The target is a cytosolic fatty-acid binding proteins domain-containing protein from Cyclophyllidea.

Target sequence: MDGFLGTWKMVSSEGFDQVMIRLGVDYLTRKTGNAIKPVIKIERHPDLPDTFTLQTINTFRSTLVQFKLGEPFLETTVDGRKVKTVITLEKSEHGGSWILRQCQVGDKVADIERRLVGSNEMHVVRSQ

Starting antibody Fv, with heavy and light chains each numbered sequentially: VH: QVQLQESGPGLVAPSQSLSITCTVSGFSLTSYEVNWVRQPPGKGLEWLGMIDTDGDTYYNSALKSRLSISKDNSKSQVFLKMNSLHTDDTARYYCARLDVAPFDYWGQGTTLTVSS VL: DIVLTQSPASLSASVGETVTITCRASGNIAKVLAWYQQKQGKSPQLLVYYTNDLADGVPSRFSGSGSGTQYSLKINSLQPDDFGSYYCQHAEGGRSTFGGGTKLEIK

Folding the sequences together gives this model.
């Protein structure tokens, strides 16, 4: 989880594939002219053990959820879908990187995979 | 090299209209929203309104009937118009760039005095 | 609409002291809160955004914290250049609101 903690801003998106850059670490990495501008913030809960928060922010609204890895919870997404979600931390089968996987089950199943690329870049792949 | 600069008339009589222009450089008005904020002498900041990347506008509900915000993307200009001015509208007027939630860059502001 | 209430309205402190300014929201703002510094005769400058992220060039002696309705800006080891006014801000639904401000004076 430590590598996923922090504030992330989308800097590119193509279809369901997104690249997000960690904010507050490198002055040069925050310049993103025409990118879609959602922000996510992933933190460890200050008081509860094994508990994390995931916040999604855009210009008009934000959502905040609390979760434990592997434990289902209910959420309303920032776009208004009511879903049952499980978030897991998995190691890539090729031994390269950790995958933070978010599976949302509502009318349809959405699967969001987040992968670290170095210390300051996260690649997001969404399938539905 | 992001820069915002306000220009306006300086002095206006009560009941007249205000027009202030914000000229921006170093970013596109199709990529960032621009907000207007004013500050009366010796007082705090008051948000006036915003124009988003699509040209939709949002206003302070208390002032909405007197405000109009528009822009020209090709000229990199945002316009604030305020009708029916009162002496209470005397303030420094700022434009500021919105980066999702915070205002990361501000103009230096232009002072409007409403006096007969 | 969210109302932000800052306290104290004014504060005097000596160089080297640690000070804390608070901002209370009328409802849950989910950590979407920024802090600005405004020196006399100057434009506001962004210090902190999303509760605890420092803007570029801001010294690490500034820090933000909070959740729900209660938020704070802390200034460690106060320097002469830190005096001025401080404002909190929240954005939601295309609209923004500011706190009433806190004037920090150096003794």
């Amino acid at each position: 989880m430590d590598g996923f903690l922090g504030t992330w801003k989308m800097v590119s998106s193509e279809g369901f594939d997104q690249v997000m850059i960690r904010l507050g670490v490198d002055y040069l990495t925050r310049k993103t002219g025409n990118a879609i501008k959602p922000v996510i913030k992933i933190e460890r809960h200050p008081d509860l053990p094994d508990t994390f928060t995931l916040q999604t922010i855009n210009t008009f609204r934000s959502t905040l959820v609390q979760f434990k890895l592997g434990e289902p919870f209910l959420e309303t997404t920032v776009d208004g879908r009511k879903v049952k979600t499980v978030i897991t931390l998995e190691k890539s089968e090729h031994g390269g990187s950790w995958i933070l996987r978010q599976c949302q089950v509502g009318d349809k199943v959405a699967d969001i995979e987040r992968r670290l690329v170095g210390s300051n870049e996260m690649h997001v792949v969404r399938s539905q | 090299q992001v820069q915002l600069q306000e220009s306006g008339p300086g002095l206006v009589a009560p009941s007249q209209s205000l027009s202030i222009t914000c000229t921006v450089s170093g970013f596109s008005l199709t990529s960032y929203e621009v907000n207007w904020v004013r500050q009366p002498p010796g007082k705090g900041l008051e948000w006036l309104g915003m124009i988003d990347t699509d040209g939709d506008t949002y206003y302070n509900s208390a002032l909405k009937s007197r405000l109009s915000i528009s822009k020209d993307n090709s000229k990199s200009q945002v316009f604030l118009k305020m009708n029916s001015l009162h002496t209470d509208d005397t303030a420094r007027y700022y434009c500021a760039r919105l980066d999702v939630a915070p205002f990361d860059y501000w103009g230096q502001g232009t002072t409007l005095t409403v006096s007969s | 609409d969210i109302v932000l209430t800052q306290s104290p309205a004014s504060l005097s402190a000596s160089v080297g002291e640690t000070v804390t300014i608070t901002c209370r929201a009328s409802g849950n703002i989910a950590k979407v809160l920024a802090w600005y510094q405004q020196k006399q005769g100057k434009s506001p400058q962004l210090l902190v955004y999303y509760t605890n992220d420092l803007a570029d060039g801001v010294p690490s002696r500034f820090s933000g914290s909070g959740s729900g309705t209660q938020y704070s800006l802390k200034i460690n080891s106060l320097q002469p250049d830190d005096f001025g006014s401080y404002y909190c801000q929240h954005a939601e639904g295309g609209r923004s609101t500011f706190g009433g401000g806190t004037k920090l004076e150096i003794k």

All structures here, and all verdicts on whether an edit strengthens, weakens or preserves binding, are computed rather than measured.

How does a candidate with light K31→L bind compared with the starting design, which serves as the parent until something outperforms it?

It is predicted to bind more weakly. Light K31, in CDR-L1, forms a salt bridge with target E43, which an uncharged leucine cannot do. Losing that pairing is the likely cost, although the candidate cannot be placed on the target with confidence. The lysine stays.

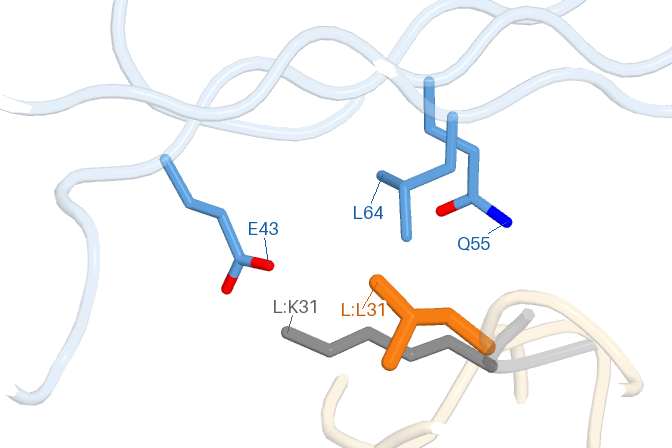
Light K31→L near target E43, Q55 and L64, with the old side chain in gray, the new one in orange and target residues in blue. Here and below, any dashes link polar atoms that lie close in one sampled model; a bond that most other predictions lack is treated as absent in the text.

In which direction does light Y50→Q shift affinity?

Downward; predicted affinity drops. Light Y50, in CDR-L2, lies against target T7, V39 and I57, and its backbone hydrogen-bonds to target K41. The new contacts are uncertain, but a flexible, polar glutamine probably covers this largely nonpolar patch less well than an aromatic ring. The parent is unchanged.

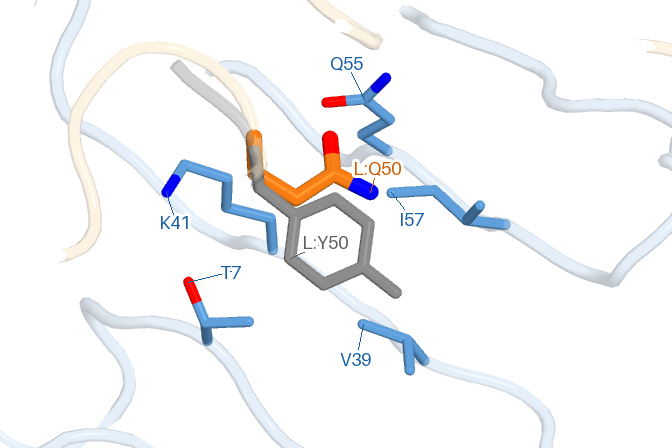
Light Y50→Q, overlaid on the parent's pose, with target T7, V39, K41, Q55 and I57.

Is binding worse or better with light Y49→A/E92→M?

Far better, by prediction. Light position 49, in the framework, has no lasting target contact with either side chain. In CDR-L3, light E92 only grazes target F60, whereas methionine settles against target F60 and R61. Elsewhere, light Y50 and D53 gain contact with target L23, and light D53 also rests against target T7, while light G93 loses its backbone hydrogen bond with target F60.

Methionine may supply useful nonpolar surface, and the smaller alanine may let the neighboring CDR-L2 sit closer, but their effects cannot be separated here. Both edits pass into the new parent.

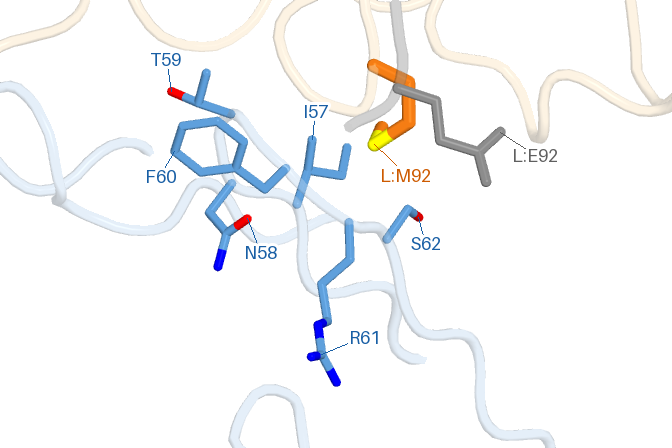
Light E92→M beside the target stretch from I57 to S62, including F60 and R61.

True or false: a candidate with heavy E33→F and the parent bind about equally?

False; the candidate is predicted to bind better. Heavy E33, in CDR-H1, hydrogen-bonds to target T59. Phenylalanine gives up that bond and lies against both target T59 and F60, suggesting that this loop rewards a broad nonpolar face more than a polar partner. Heavy V100 also gains contact with target A35 and a backbone hydrogen bond to target T59, and the bond between light G93 and target F60 returns. The edit is carried forward.

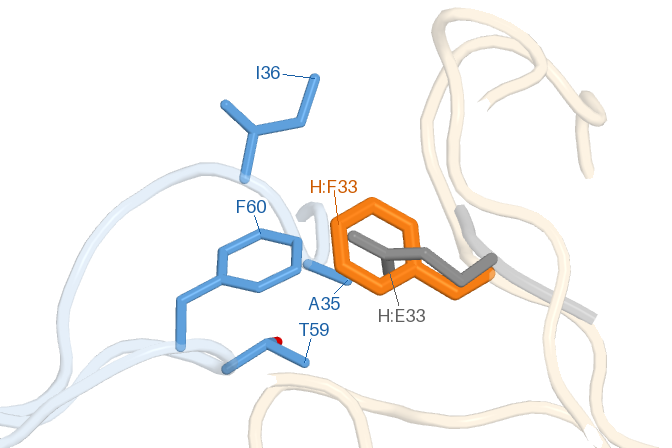
Heavy E33→F with target A35, I36, T59 and F60.

How does a candidate with heavy Y32→A compare with this parent?

It binds far more weakly in the model. Heavy Y32, in CDR-H1, spreads across the target loop at G33, N34 and A35 and hydrogen-bonds to the backbone of target G33. Alanine has neither the ring nor the hydroxyl, so it presumably leaves that loop uncovered, though no reliable arrangement of the complex emerges to confirm this. The tyrosine is kept.

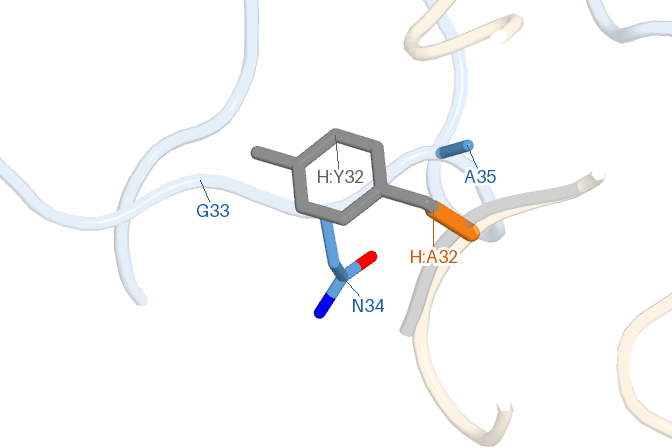
Heavy Y32→A, overlaid on the parent's pose, with target G33, N34 and A35.

Which way does heavy L98→P move affinity?

Sharply downward, according to the prediction. Heavy L98, in CDR-H3, only brushes target A35 and T59, and the candidate's placement is uncertain, so direct contacts do not explain the loss. Proline restricts the backbone and removes an amide hydrogen, which may distort the loop that presents heavy D99 and V100. The edit is dropped.

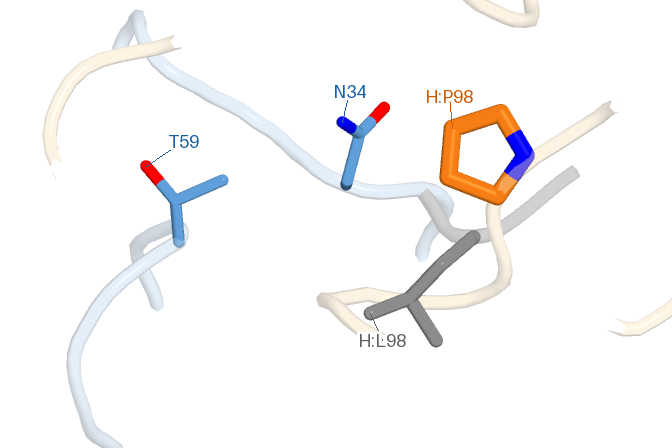
Heavy L98→P with target N34 and T59.

Does binding get worse or better with heavy F33→I/D99→R/V100→L together with light L54→M?

It is computed to be far worse. In the parent, heavy F33 meets target T59 and F60, and heavy D99 forms a salt bridge with target K9. Heavy V100 nestles among target A35, V39, I57 and N58, while light L54, in CDR-L2, scarcely reaches target G24.

The candidate yields no trustworthy complex. Arginine would put a positive charge near target K9, leucine might crowd the valine's niche, and isoleucine removes an aromatic face. Any of these could contribute, and none of the four edits is kept.

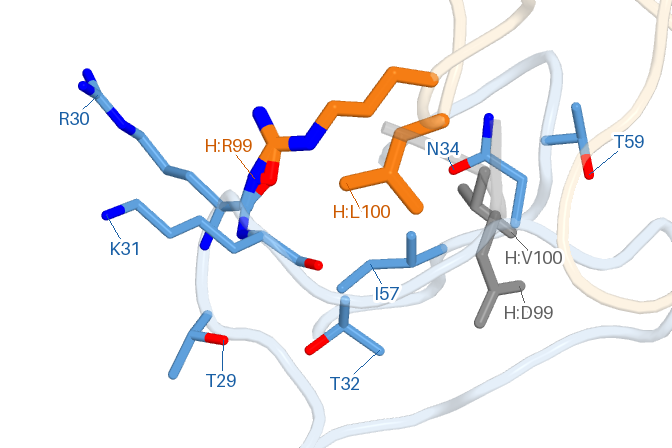
Heavy D99→R/V100→L with target T29, R30, K31, T32, N34, I57 and T59.

A candidate with heavy S31→D/P102→I and light A30→L/M92→E binds about as well as the parent: true or false?

False; its predicted binding is better. At heavy 31, in CDR-H1, aspartate keeps the backbone hydrogen bond with target A35 and adds contact with target N34. At light 30, in CDR-L1, leucine keeps the backbone hydrogen bond to target Q55 and extends to target T63 and L64. Heavy 102, in CDR-H3, has no persistent contact before or after. Light M92 only skims target T59 and F60 in this parent, as does the returning glutamate, so there may be little to lose there.

Nearby, light K31 shifts its packing from target E43 to L64, and light N52 gains a hydrogen bond to target E43, while light Y50 and D53 lose their packing against target T7. The added coverage by heavy D31 and light L30 is a plausible source of the gain, though neither is isolated. All four edits enter the parent.

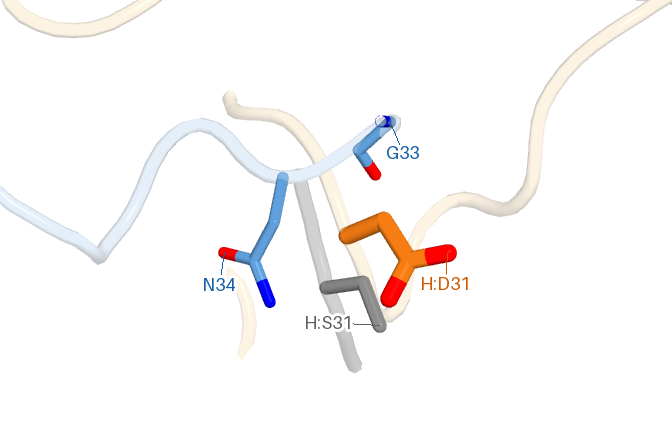
Heavy S31→D with target G33 and N34.

How does a candidate with heavy F33→I alone bind relative to the new parent?

It is expected to bind more weakly. Heavy F33 now touches target I36, T59 and F60, whereas isoleucine makes only glancing contact with target A35. Contacts of heavy Y32 with target N34 and of heavy M50 with target T59 also disappear. Being hydrophobic is apparently not enough here, and the ring's reach and flat shape seem to matter. Phenylalanine stays.

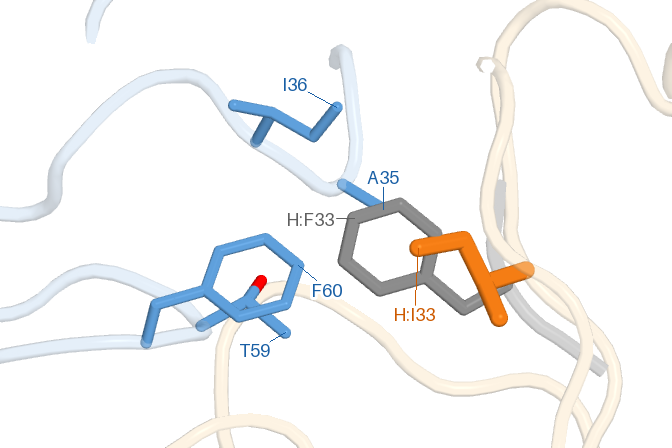
Heavy F33→I with target A35, I36, T59 and F60.

In which direction does affinity go with heavy D31→S/F33→H/A101→S and light A49→Y?

Downward; modelled affinity falls. Heavy S31 retains the backbone bond with target A35 but loses contact with target N34. Heavy H33 touches and hydrogen-bonds to target T59, without phenylalanine's contacts to target I36 and F60. Heavy 101, in CDR-H3, grazes target I57 either way, and light Y49 brushes target L23, G24 and K41, where alanine has no regular contact. Light Y50 regains target T7, while heavy V100 loses target V39.

Thinner coverage of the target loops may explain the result, though no single edit can be blamed. The parent stands.

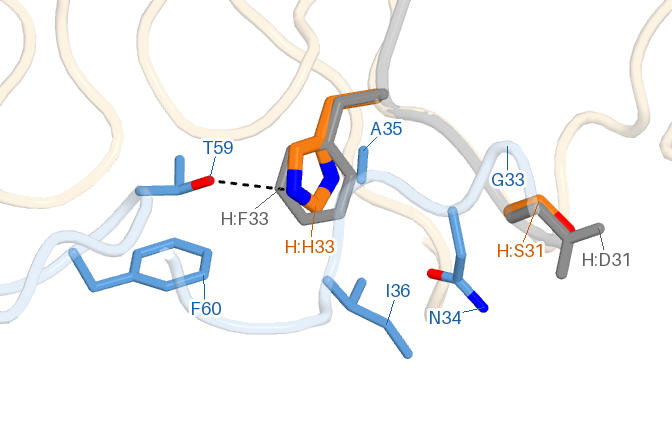
Heavy D31→S/F33→H with target G33, N34, A35, I36, T59 and F60.

Is binding worse or better with heavy Y32→D/Y58→W and light Y50→R/G94→P?

Far worse, as modelled. Heavy D32 still touches target G33 but replaces the ring's packing against target N34 and A35 with hydrogen bonds to their backbone. Heavy W58, in CDR-H2, meets target F60 as tyrosine does. Light R50 keeps target V39, I57 and the backbone bond to target K41, exchanging target L23 for T7. Light P94, in CDR-L3, touches target F60 but forfeits glycine's backbone hydrogen bond with target T59.

Heavy M50 and V100 also lose their links to target T59, and heavy T53 loses target I36. A looser hold on that threonine and a new positive charge near target K41 are both possible causes. The whole set is discarded.

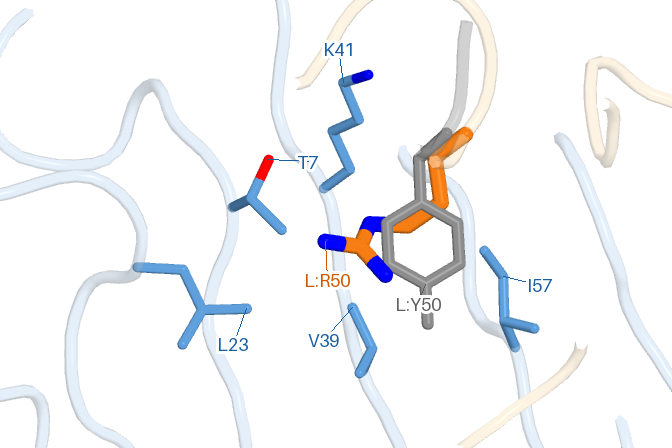
Light Y50→R with target T7, L23, V39, K41 and I57.

True or false: light D53→Q leaves binding about where it is in the parent?

False; predicted binding is far worse. Light D53, in CDR-L2, hydrogen-bonds to target T7, rests against target L23 and forms a salt bridge with target K41. Glutamine preserves only the hydrogen bond, which suggests that the negative charge is important. Light K31 also loses target L64, and light N52 its bond to target E43. New contacts of heavy V100 with target K9 and of light L30 with target S62 evidently do not compensate, and aspartate remains.

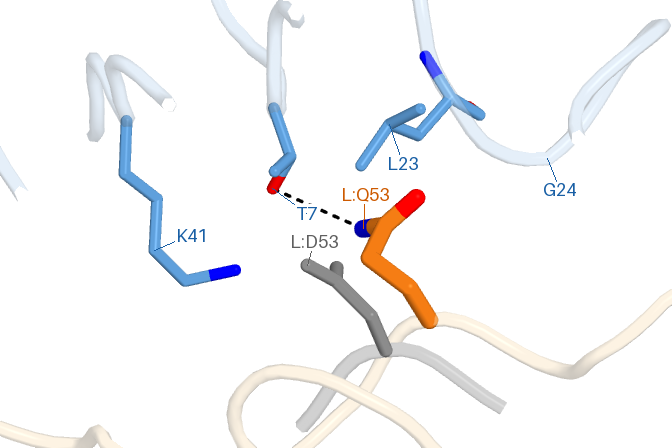
Light D53→Q with target T7, L23, G24 and K41.

How does a candidate with heavy D52→N and light L30→G compare with the parent?

It is predicted to bind much more weakly. Heavy D52, in CDR-H2, has marginal contact with target F60, and asparagine has none that lasts. Light G30 keeps the backbone bond to target Q55 but has no side chain to reach target T63 and L64. Light K31 loses target L64 too, while light D53 gains packing against target T7. Lost coverage and a more flexible CDR-L1 offer an explanation, but removing the heavy-chain charge may also count. Neither edit is adopted.

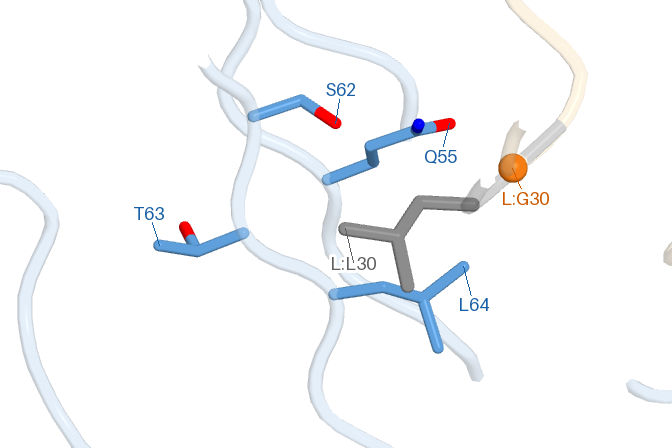
Light L30→G with target Q55, S62, T63 and L64.

Which way does light D53→W shift affinity?

Steeply downward, by prediction. Tryptophan lies against target L23 and G24 and hydrogen-bonds to the backbone of target L23, but gives up aspartate's bond to target T7 and salt bridge with target K41. Heavy Y32, heavy T53 and light K31 also lose contact with target A35, I36 and L64, respectively. As with glutamine, the charge pair is gone, and extra bulk seems no substitute. The parent is retained.

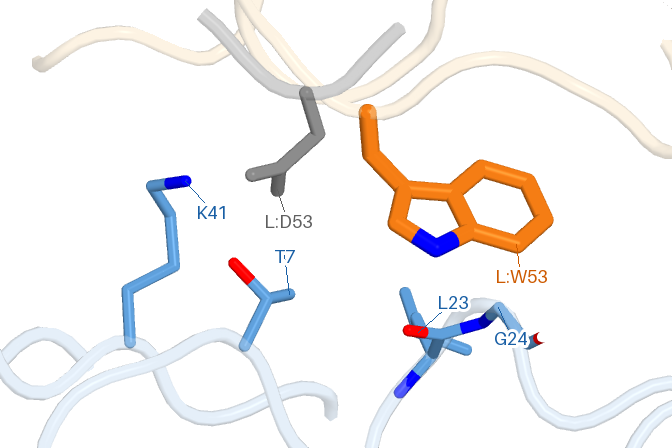
Light D53→W with target T7, L23, G24 and K41.

The best design overall is therefore this parent, carrying heavy S31→D/E33→F/P102→I and light A30→L/Y49→A, with light 92 back at its original glutamate. It is predicted to bind far better than the start, and its interface is modelled with confidence.

Final sequence: VH: QVQLQESGPGLVAPSQSLSITCTVSGFSLTDYFVNWVRQPPGKGLEWLGMIDTDGDTYYNSALKSRLSISKDNSKSQVFLKMNSLHTDDTARYYCARLDVAIFDYWGQGTTLTVSS VL: DIVLTQSPASLSASVGETVTITCRASGNILKVLAWYQQKQGKSPQLLVAYTNDLADGVPSRFSGSGSGTQYSLKINSLQPDDFGSYYCQHAEGGRSTFGGGTKLEIK

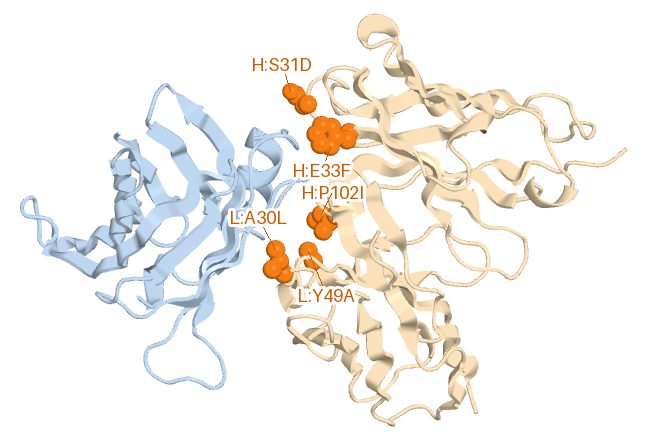
The final complex, with the target in pale blue, the binder in pale orange and side chains that differ from the start as orange spheres.

Against this target, the predictions favor aromatic cover for its loops: heavy Y32 over target G33 to A35, and heavy F33 against target I36, T59 and F60. Heavy M50 and Y58 also flank target F60, while light G93 and G94 hold that loop through backbone hydrogen bonds. On the strands, they favor the ring of light Y50 over target V39 and I57, alongside compact heavy V100, with light L30 reaching target T63 and L64. Support for that valine and leucine, as for heavy D31 and a small light A49, comes only from combined edits.

Around this packing, the predictions favor complementary charges: light D53 with target K41, light K31 with target E43 and, less directly tested, heavy D99 with target K9. They argue against removing those charges, replacing the rings at heavy 32, heavy 33 or light 50 with smaller or more polar side chains, and putting proline at heavy 98.